A proline in a loop formed the most distinctive feature of this site on the ATP synthase epsilon chain of *Dolosicoccus paucivorans*. The binder was an 83-residue minibinder whose first and third helices supplied most of the interface. All structures and binding outcomes described here were computed; none was measured.

Target sequence: MEQKKSKYIHVQIFSPQGLIYDDFAYSCHVESVIGGMTLLPNHAPILIALAIDAVKVTRKDHRDQDKVDFIAVNGGVLEMRHNRIEIVSNSAINAKDIDEAKVAVEKQRAQEQLEDAKATNDKVAFKRAQISLERAINMLNVSNKR

Starting binder sequence: MTKEEYVKNSEFVLERMLEALKKYYPGEKDLIEEALDYVKDAVKKGDYQAFADLFNHQLEFPGKSEKEVRELLKEFLKSQKKR

Folding the sequences together gives this model.
């Protein structure tokens, strides 16, 4: 039995906090550490290692009007097959749910941790602080795209 | 969220990551499984930093050879195994 072409991709994003995103889309754009890629319906199976960046989902709402959703992800893996995209990440949050004031505090804390790690020459703490800072900056950038 | 829900969700994420990493680096299947099994056990015991640390190391994997990934995984495991 031949499969019919689909007009949509089913996009699901998971993290330790659970199912963060679940919708049908015309396209899903992601950033890998080696460049950006836009995935369209009926794309061949693919596996992508994600950067700390945004996932951009383009869809129609119930009134047949274009909508765009942005989801901040802290790395992870995307697998697409059979018109399904599954993303798993350490941390993912919809732009609409980002508390900018809270993230600004997290950013400041990460900056302080980075300076403390430099002062004590602690390479492990430095790397952790660096990634925490990058995550916070990403979340602020993503929240502004709403 | 309950601890049990967080652990269950974390295990799901780790299993999907395991499957993906084994496809990317088939020569390092055993070491990848060891690292992810360690983190699954650590999360059950409340060590959520082990989970974050694994993902931080994974961010370095793209563009690396299997030999480089092997060394990163060994470094990860060594850093996590105290006693």
């Amino acid at each position: 039995m031949e499969q019919k072409k689909s007009k949509y991709i089913h996009v699901q994003i998971f993290s330790p906090q659970g199912l963060i995103y679940d919708d049908f889309a015309y396209s899903c754009h992601v950033e890998s550490v080696i460049g950006g890629m836009t995935l369209l319906p009926n794309h061949a199976p693919i596996l992508i290692a994600l950067a700390i960046d945004a996932v951009k989902v383009t869809r129609k709402d119930h009134r047949d009007q274009d909508k765009v959703d942005f989801i901040a992800v802290n790395g992870g893996v995307l697998e697409m097959r059979h018109n399904r995209i599954e993303i798993v990440s350490n941390s993912a949050i919809n732009a609409k749910d980002i508390d900018e004031a809270k993230v600004a505090v997290e950013k400041q804390r990460a900056q302080e941790q980075l300076e403390d790690a430099k002062a004590t020459n602690d390479k492990v703490a430095f790397k952790r602080a660096q990634i925490s800072l990058e995550r916070a900056i990403n979340m602020l950038n993503v929240s502004n795209k709403r | 969220m309950t601890k049990e829900e967080y652990v269950k969700n974390s295990e799901f994420v780790l299993e999907r990551m395991l499957e993906a990493l084994k496809k990317y680096y088939p020569g390092e299947k055993d070491l990848i499984e060891e690292a992810l099994d360690y983190v699954k056990d650590a999360v059950k015991k409340g060590d959520y930093q082990a989970f974050a640390d694994l993902f931080n190391h994974q961010l370095e994997f793209p563009g690396k050879s299997e030999k480089e990934v092997r060394e990163l995984l060994k470094e990860f495991l060594k850093s996590q195994k105290k006693r």

The proline was target Pro16. In the starting model, binder Tyr6, Asn9 and Phe51 packed against it, and the Asn9 side chain also hydrogen-bonded to its backbone. Nearby, binder Phe12 and Val13 lay on target Phe14. Charged pairs surrounded this center: binder Lys23 with target Glu79, Asp53 with Arg128, and Glu60 with Lys127. Binder Tyr24 packed on target Leu47 and hydrogen-bonded to its backbone, while binder Leu59 and Pro62 covered target Ile52, Val33 and Ala49. This was the first working design.

### Mutant 1: p.Tyr6Leu and p.Gln58Asn

The p.Tyr6Leu/p.Gln58Asn variant was predicted to be a weaker binder than the working design, which was retained. In helix 1, Tyr6 had packed on target Pro16, and Leu6 still did. In helix 3, Gln58 had only grazed target Ala49 and Gly76; Asn58 touched nothing consistently. Binder Val13 also lost its packing on target Val88. The loss of an aromatic ring beside the proline may have contributed, but the mutations were not separated.

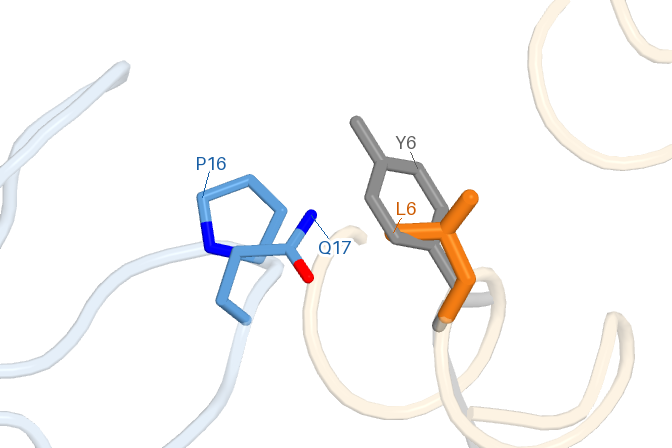
Close-up of p.Tyr6Leu, with the old side chain in gray, the new one in orange and target residues Pro16 and Gln17 in blue. Throughout, dashed lines are the polar contacts of just the one model drawn; only those that persist from model to model count as bonds in the text.

### Mutant 2: p.Asn9Leu and p.Phe12Ile

Summary for p.Asn9Leu/p.Phe12Ile: a large predicted setback, with the working design unchanged. Both positions were in helix 1. Asn9 had packed on target Pro16 and hydrogen-bonded to its backbone; Phe12 had packed on target Phe14. The model did not place the variant reliably, so its new contacts could not be read. Leu9 could not replace the side-chain hydrogen bond, a plausible part of the loss, although Ile12 changed at the same time.

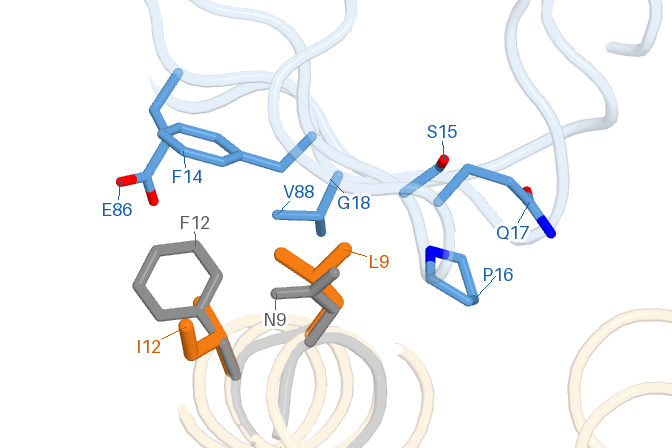
Close-up of p.Asn9Leu and p.Phe12Ile, laid onto the earlier pose, near target Phe14, Pro16 and Val88.

### Mutant 3: p.Asp53Gln and p.Gln58Tyr

The p.Asp53Gln/p.Gln58Tyr variant showed reduced predicted binding to the target, and the working design stood. Asp53, in helix 3, had formed a salt bridge with target Arg128; neutral Gln53 kept only a marginal contact there. Tyr58 lost the faint contacts of Gln58 with target Ala49 and Gly76. Binder Phe55 gained packing on target Gly75. The missing charge pair may have mattered, but the larger residue at position 58 was an equally possible cause.

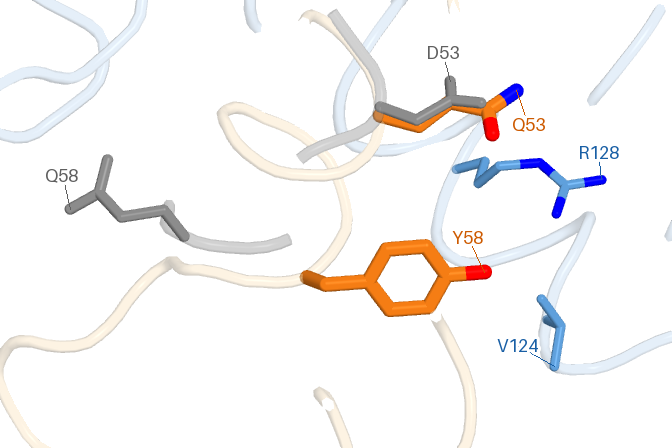
Close-up of p.Asp53Gln and p.Gln58Tyr, with the old binder laid onto the new pose and target Val124 and Arg128 drawn.

### Mutant 4: p.Tyr24Phe and p.Asp53Ser

Summary line: p.Tyr24Phe/p.Asp53Ser and predicted binding to the target. Direction: none. The working design was kept. In helix 1, Phe24 lost the hydrogen bond to the backbone of target Leu47 but packed on Leu47, Ile48 and Ala49. In helix 3, Ser53 lost the salt bridge with target Arg128, and neighboring Gln49 lost its packing there. The broader nonpolar contact of Phe24 possibly offset these losses.

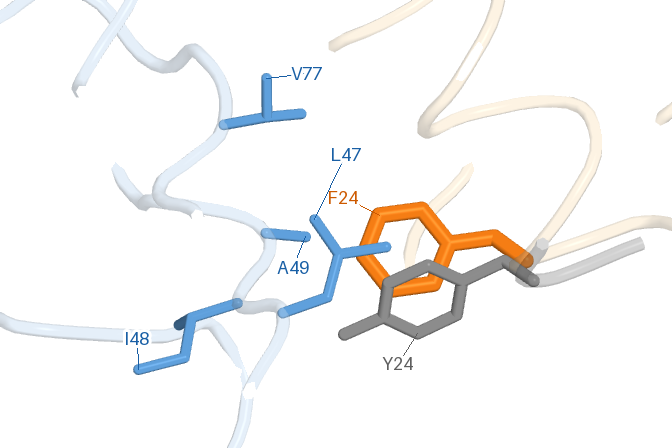
Close-up of p.Tyr24Phe beside target Leu47, Ile48, Ala49 and Val77.

### Mutant 5: p.Asn9Asp and p.Asp53Glu

With p.Asn9Asp/p.Asp53Glu applied to the binder, binding was predicted to go down, and by a large margin. The working design was unaltered. Asn9 had met target Pro16 through packing and a backbone hydrogen bond, while Asp53 had paired with target Arg128. No dependable arrangement emerged for either replacement. Glu53 preserved the negative charge, whereas Asp9 introduced one where a neutral amide had been; that change may have been the more disruptive, though the pair does not prove it.

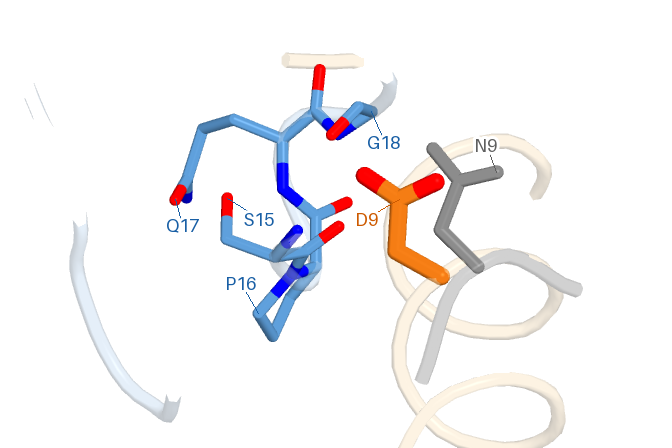
Close-up of p.Asn9Asp, laid onto the earlier pose, with target Ser15, Pro16, Gln17 and Gly18.

### Mutant 6: p.Met1His and p.Val13Lys

Entry note: the p.Met1His/p.Val13Lys variant was predicted to bind the target far less tightly than the working design, which remained in place. Met1, in the N-terminal loop, had packed on target Gln17. Val13, in helix 1, had packed on target Phe14, Ser15 and Val88. The variant's contacts were not resolved with confidence. A charged lysine was probably a poor substitute for valine beside Phe14 and Val88, but the effect of His1 was not isolated.

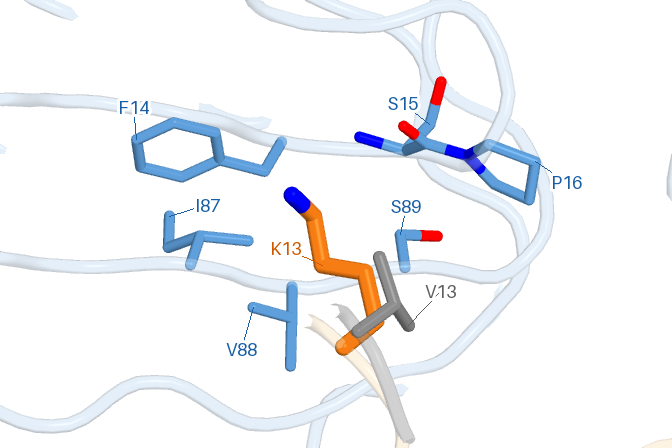
Close-up of p.Val13Lys, laid onto the earlier pose, near target Phe14, Ser15, Pro16 and Val88.

### Mutant 7: p.Met1Tyr and p.Gln58Glu

The p.Met1Tyr/p.Gln58Glu variant was predicted to be a much weaker binder than the working design, so neither mutation was carried forward. Tyr1 still packed on target Gln17, as Met1 had. Glu58 lost the slight contacts of Gln58 with target Ala49 and Gly76, and binder Leu59 no longer packed on target Ile52. These modest contact changes did not account for the size of the drop.

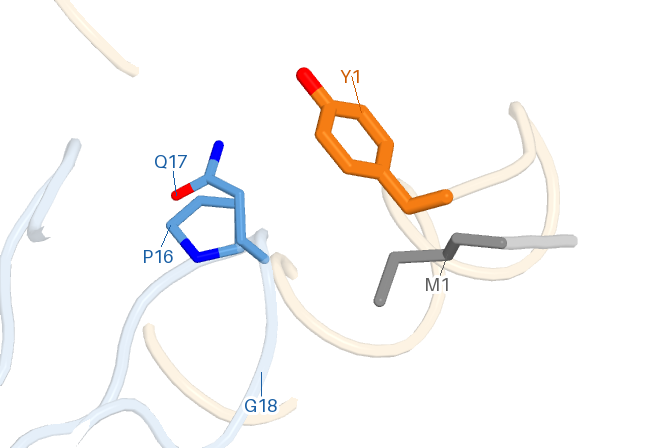
Close-up of p.Met1Tyr beside target Pro16, Gln17 and Gly18.

### Mutant 8: p.Ser10Asp and p.Arg16Tyr

Summary for p.Ser10Asp/p.Arg16Tyr: a large predicted setback, leaving the working design as it was. In helix 1, Ser10 had made only slight contact with target Pro16, while Arg16 had packed on target Glu86 and Val88. The new interface could not be modelled reliably. Tyr16 removed a positive charge near acidic Glu86, and Asp10 added a negative one near the proline; either may have hurt.

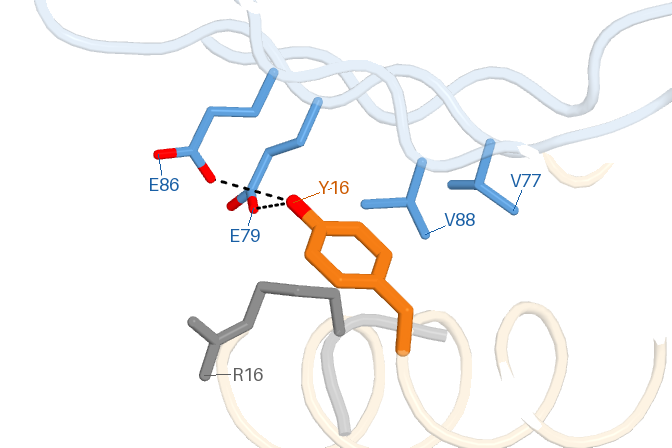
Close-up of p.Arg16Tyr beside target Val77, Glu79, Glu86 and Val88.

### Mutant 9: p.Arg16Lys and p.Met17Leu

The p.Arg16Lys/p.Met17Leu variant showed essentially unchanged predicted binding to the target, and the working design was not replaced. Lys16 formed a salt bridge with target Glu86 and kept the packing on Val88. Leu17, also in helix 1, packed on target Val77, where Met17 had made only passing contact with Val77 and Val88. Both replacements preserved the chemical character of the originals, which probably explains the tolerance.

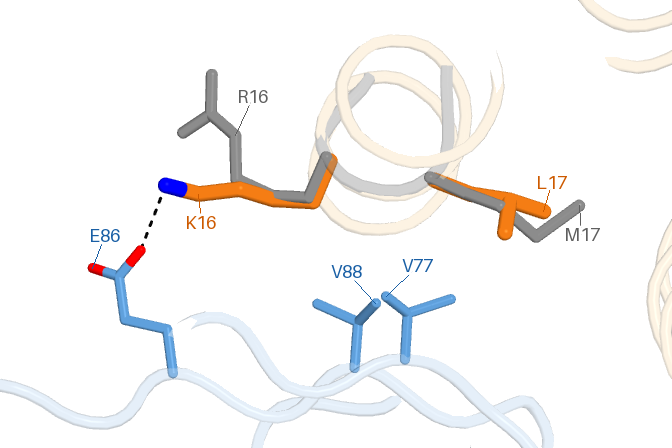
Close-up of p.Arg16Lys and p.Met17Leu beside target Val77, Glu86 and Val88.

### Mutant 10: p.Met1Trp and p.Phe12Tyr

Summary line: p.Met1Trp/p.Phe12Tyr and predicted binding to the target. Direction: downward. The working design was retained. Trp1 kept only a marginal contact with target Gln17, less than Met1 had made. Tyr12 still packed on target Phe14 and added packing and a hydrogen bond to target Glu86. That extra polar contact did not yield a better prediction for the pair; weaker contact by the bulky Trp1 was one possible reason.

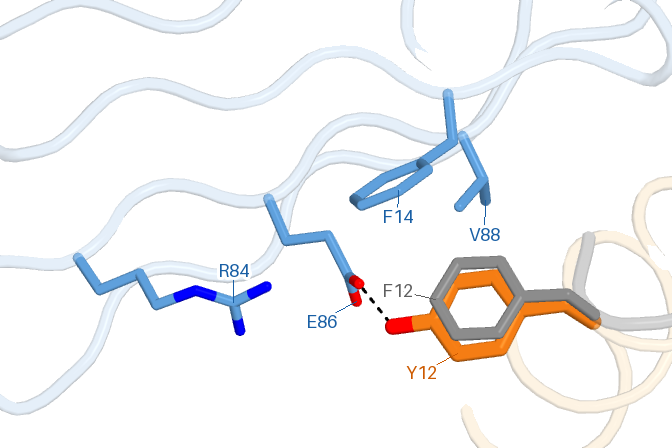
Close-up of p.Phe12Tyr beside target Phe14, Arg84, Glu86 and Val88.

### Mutant 11: p.Gln49Asn and p.Leu59Phe

With p.Gln49Asn/p.Leu59Phe applied to the binder, predicted binding went down, and the working design was kept. Both sites were in helix 3. Asn49 still packed on target Arg128, but Phe59 gave up the packing of Leu59 on target Ile52 for a slight contact with Ala49. Binder Glu60 lost its salt bridge with target Lys127 and packed on Val33 instead. The larger Phe59 may have fitted poorly, although Asn49 changed too.

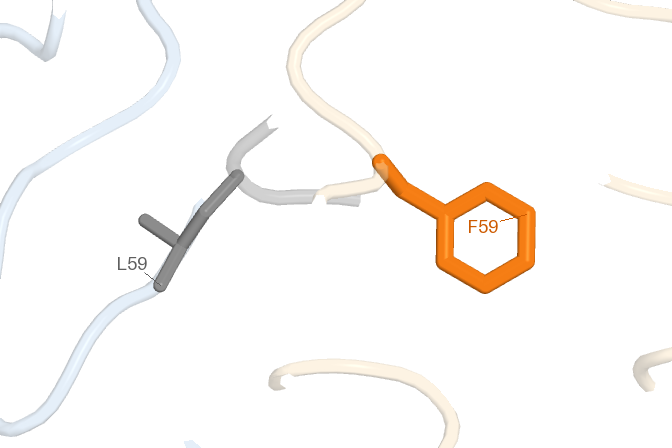
Close-up of p.Leu59Phe, with the old binder laid onto the new pose and no target residue near enough to be drawn.

### Mutant 12: p.Ala52Thr and p.Phe55Tyr

Entry note: the p.Ala52Thr/p.Phe55Tyr variant was predicted to bind the target about as tightly as the working design, which stayed in place. In helix 3, Thr52 lost a faint contact with target Asn90. Tyr55 kept packing on target Ser89 and Asn90, and its side chain hydrogen-bonded to Ser89 and to the backbones of Asn74, Gly75, Gly76 and Asn90. Binder Arg16 lost its packing on target Glu86. The added polar contacts were perhaps balanced by losses elsewhere.

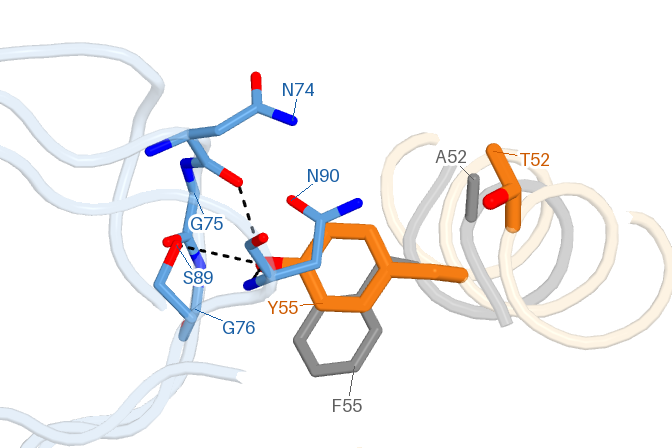
Close-up of p.Phe55Tyr and p.Ala52Thr beside target Asn74, Gly75, Gly76, Ser89 and Asn90.

### Mutant 13: p.Gln58Arg and p.Pro62Ile

The p.Gln58Arg/p.Pro62Ile variant was predicted to be a weaker binder than the working design, and both mutations were dropped. Arg58 had no consistent target contact. Pro62, in the loop after helix 3, had packed on target Val33 and Ala49; Ile62 packed on Ile48 instead. Binder Leu59 also lost its packing on target Ile52. The decline may have reflected this reduced nonpolar contact, with no means of dividing it between the mutations.

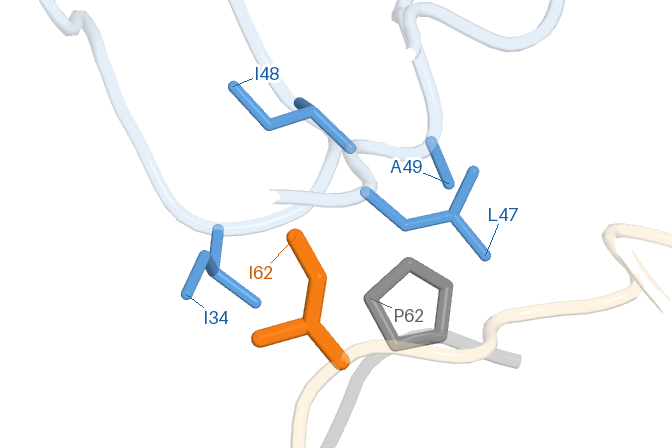
Close-up of p.Pro62Ile, with the old binder laid onto the new pose and target Ile34, Leu47, Ile48 and Ala49 drawn.

### Mutant 14: p.Arg16Lys and p.Phe51Tyr

Summary for p.Arg16Lys/p.Phe51Tyr: a predicted setback, with the working design unchanged. Lys16 again formed a salt bridge with target Glu86 and packed on Val88. In helix 3, Tyr51 packed on target Pro16 and Asn90, just as Phe51 had. Since Lys16 had been tolerated in mutant 9, the added hydroxyl at position 51 was the likelier liability, but the listed contacts did not show why.

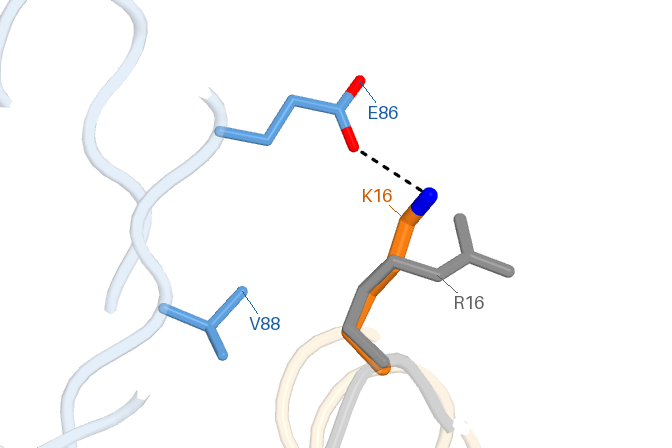
Close-up of p.Arg16Lys beside target Glu86 and Val88.

### Mutant 15: p.Arg16Asn and p.Tyr24Glu

The p.Arg16Asn/p.Tyr24Glu variant showed greatly reduced predicted binding to the target, and the working design was retained. Arg16 had packed on target Glu86 and Val88; Tyr24 had packed on target Leu47 and hydrogen-bonded to its backbone. The replacements had no trustworthy modelled contacts. Glu24 put a charge where an aromatic ring had met leucine, a likely handicap, while Asn16 removed the positive charge near Glu86.

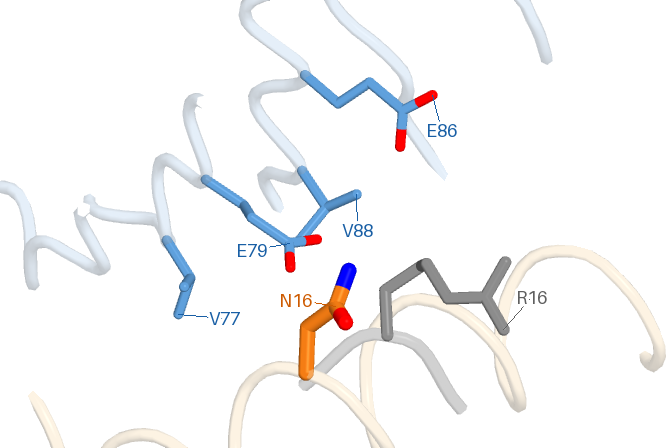
Close-up of p.Arg16Asn beside target Val77, Glu79, Glu86 and Val88.

### Mutant 16: p.Lys23Arg and p.Phe51Leu

Summary line: p.Lys23Arg/p.Phe51Leu and predicted binding to the target. Direction: upward. This mutant became the working design. In helix 1, Arg23 kept the salt bridge with target Glu79 and packed on Arg81, despite the like charges. Leu51 kept packing on target Pro16 but lost Asn90. Binder Met17 gained packing on target Val88, and Tyr24 exchanged its Leu47 backbone hydrogen bond for packing on Ile46. Leu59 lost Ile52. Arginine's larger side chain may have helped, but Leu51 could not be excluded as the source.

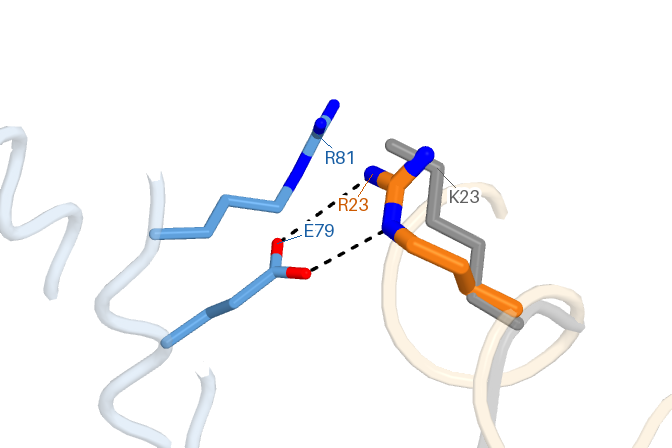
Close-up of p.Lys23Arg, with the old binder laid onto the new pose and target Glu79 and Arg81 drawn.

### Mutant 17: p.Ser10Ala and p.Lys40Met

With p.Ser10Ala/p.Lys40Met applied to the new working design, binding was predicted to go up, and this mutant replaced it. Ala10 kept the slight contact of Ser10 with target Pro16. Position 40, in helix 2, had no steady target contact before or after. Elsewhere, binder Met17 packed on target Val77 and Tyr24 hydrogen-bonded to the backbone of Ile46, while Leu51 lost Pro16. The direct contacts of the mutated residues did not explain the gain.

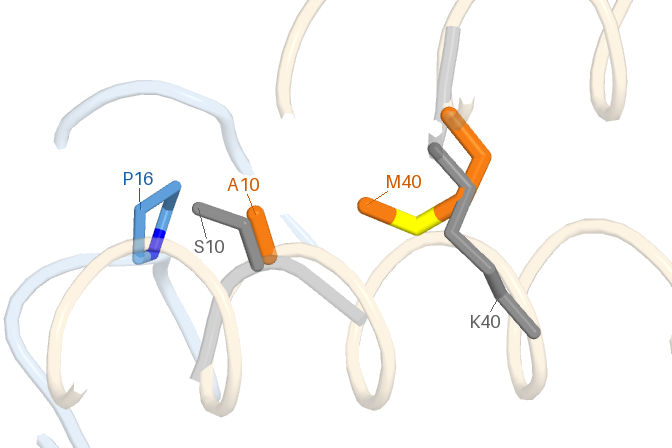
Close-up of p.Ser10Ala and p.Lys40Met, with target Pro16 drawn.

### Final design

Mutant 17 was the overall best and was predicted to bind better than the starting design. It carried p.Ser10Ala, p.Lys23Arg, p.Lys40Met and p.Phe51Leu.

Final binder sequence: MTKEEYVKNAEFVLERMLEALKRYYPGEKDLIEEALDYVMDAVKKGDYQALADLFNHQLEFPGKSEKEVRELLKEFLKSQKKR

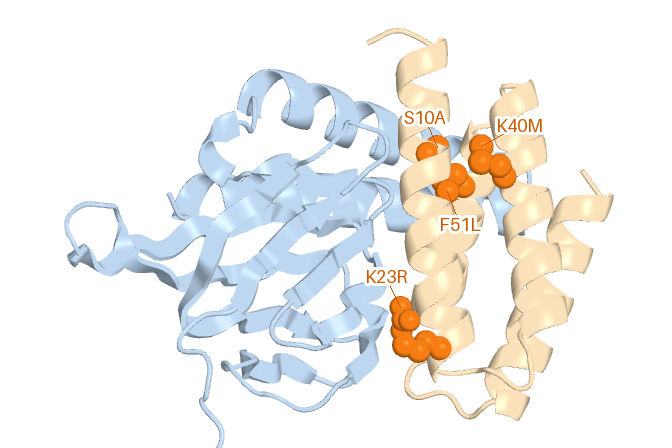
The whole final complex, with the target in pale blue, the binder in pale orange and the side chains that differ from the start as orange spheres.

### What this target wants from a binder

The predictions favored a helix 1 that kept Tyr6 and Asn9 on target Pro16, with nonpolar Phe12 and Val13 against Phe14. Pairs that altered these positions all scored worse, though none isolated a single residue. Position 16 suited a positive side chain near target Glu86: lysine was tolerated in one pair, whereas tyrosine and asparagine appeared only in pairs with large losses. Position 23 also favored a positive charge, facing Glu79, with arginine present in the better designs. Position 24 accepted tyrosine or phenylalanine beside Leu47; glutamate was best avoided.

In helix 3, leucine at position 51 accompanied a gain and tyrosine a loss. Position 55 tolerated either phenylalanine or tyrosine. Leu59 and Pro62 were best left to cover the nonpolar patch around Ala49 and Ile52. The Asp53 salt bridge with Arg128 looked less essential, since serine was tolerated alongside Phe24. No replacement at position 1 or 58 appeared in a successful pair, so Met1 and Gln58 remained the safer choices. The main hazards were new charges at nonpolar contacts and the loss of Asn9, while the benefit of Ala10 and Met40 remained unexplained.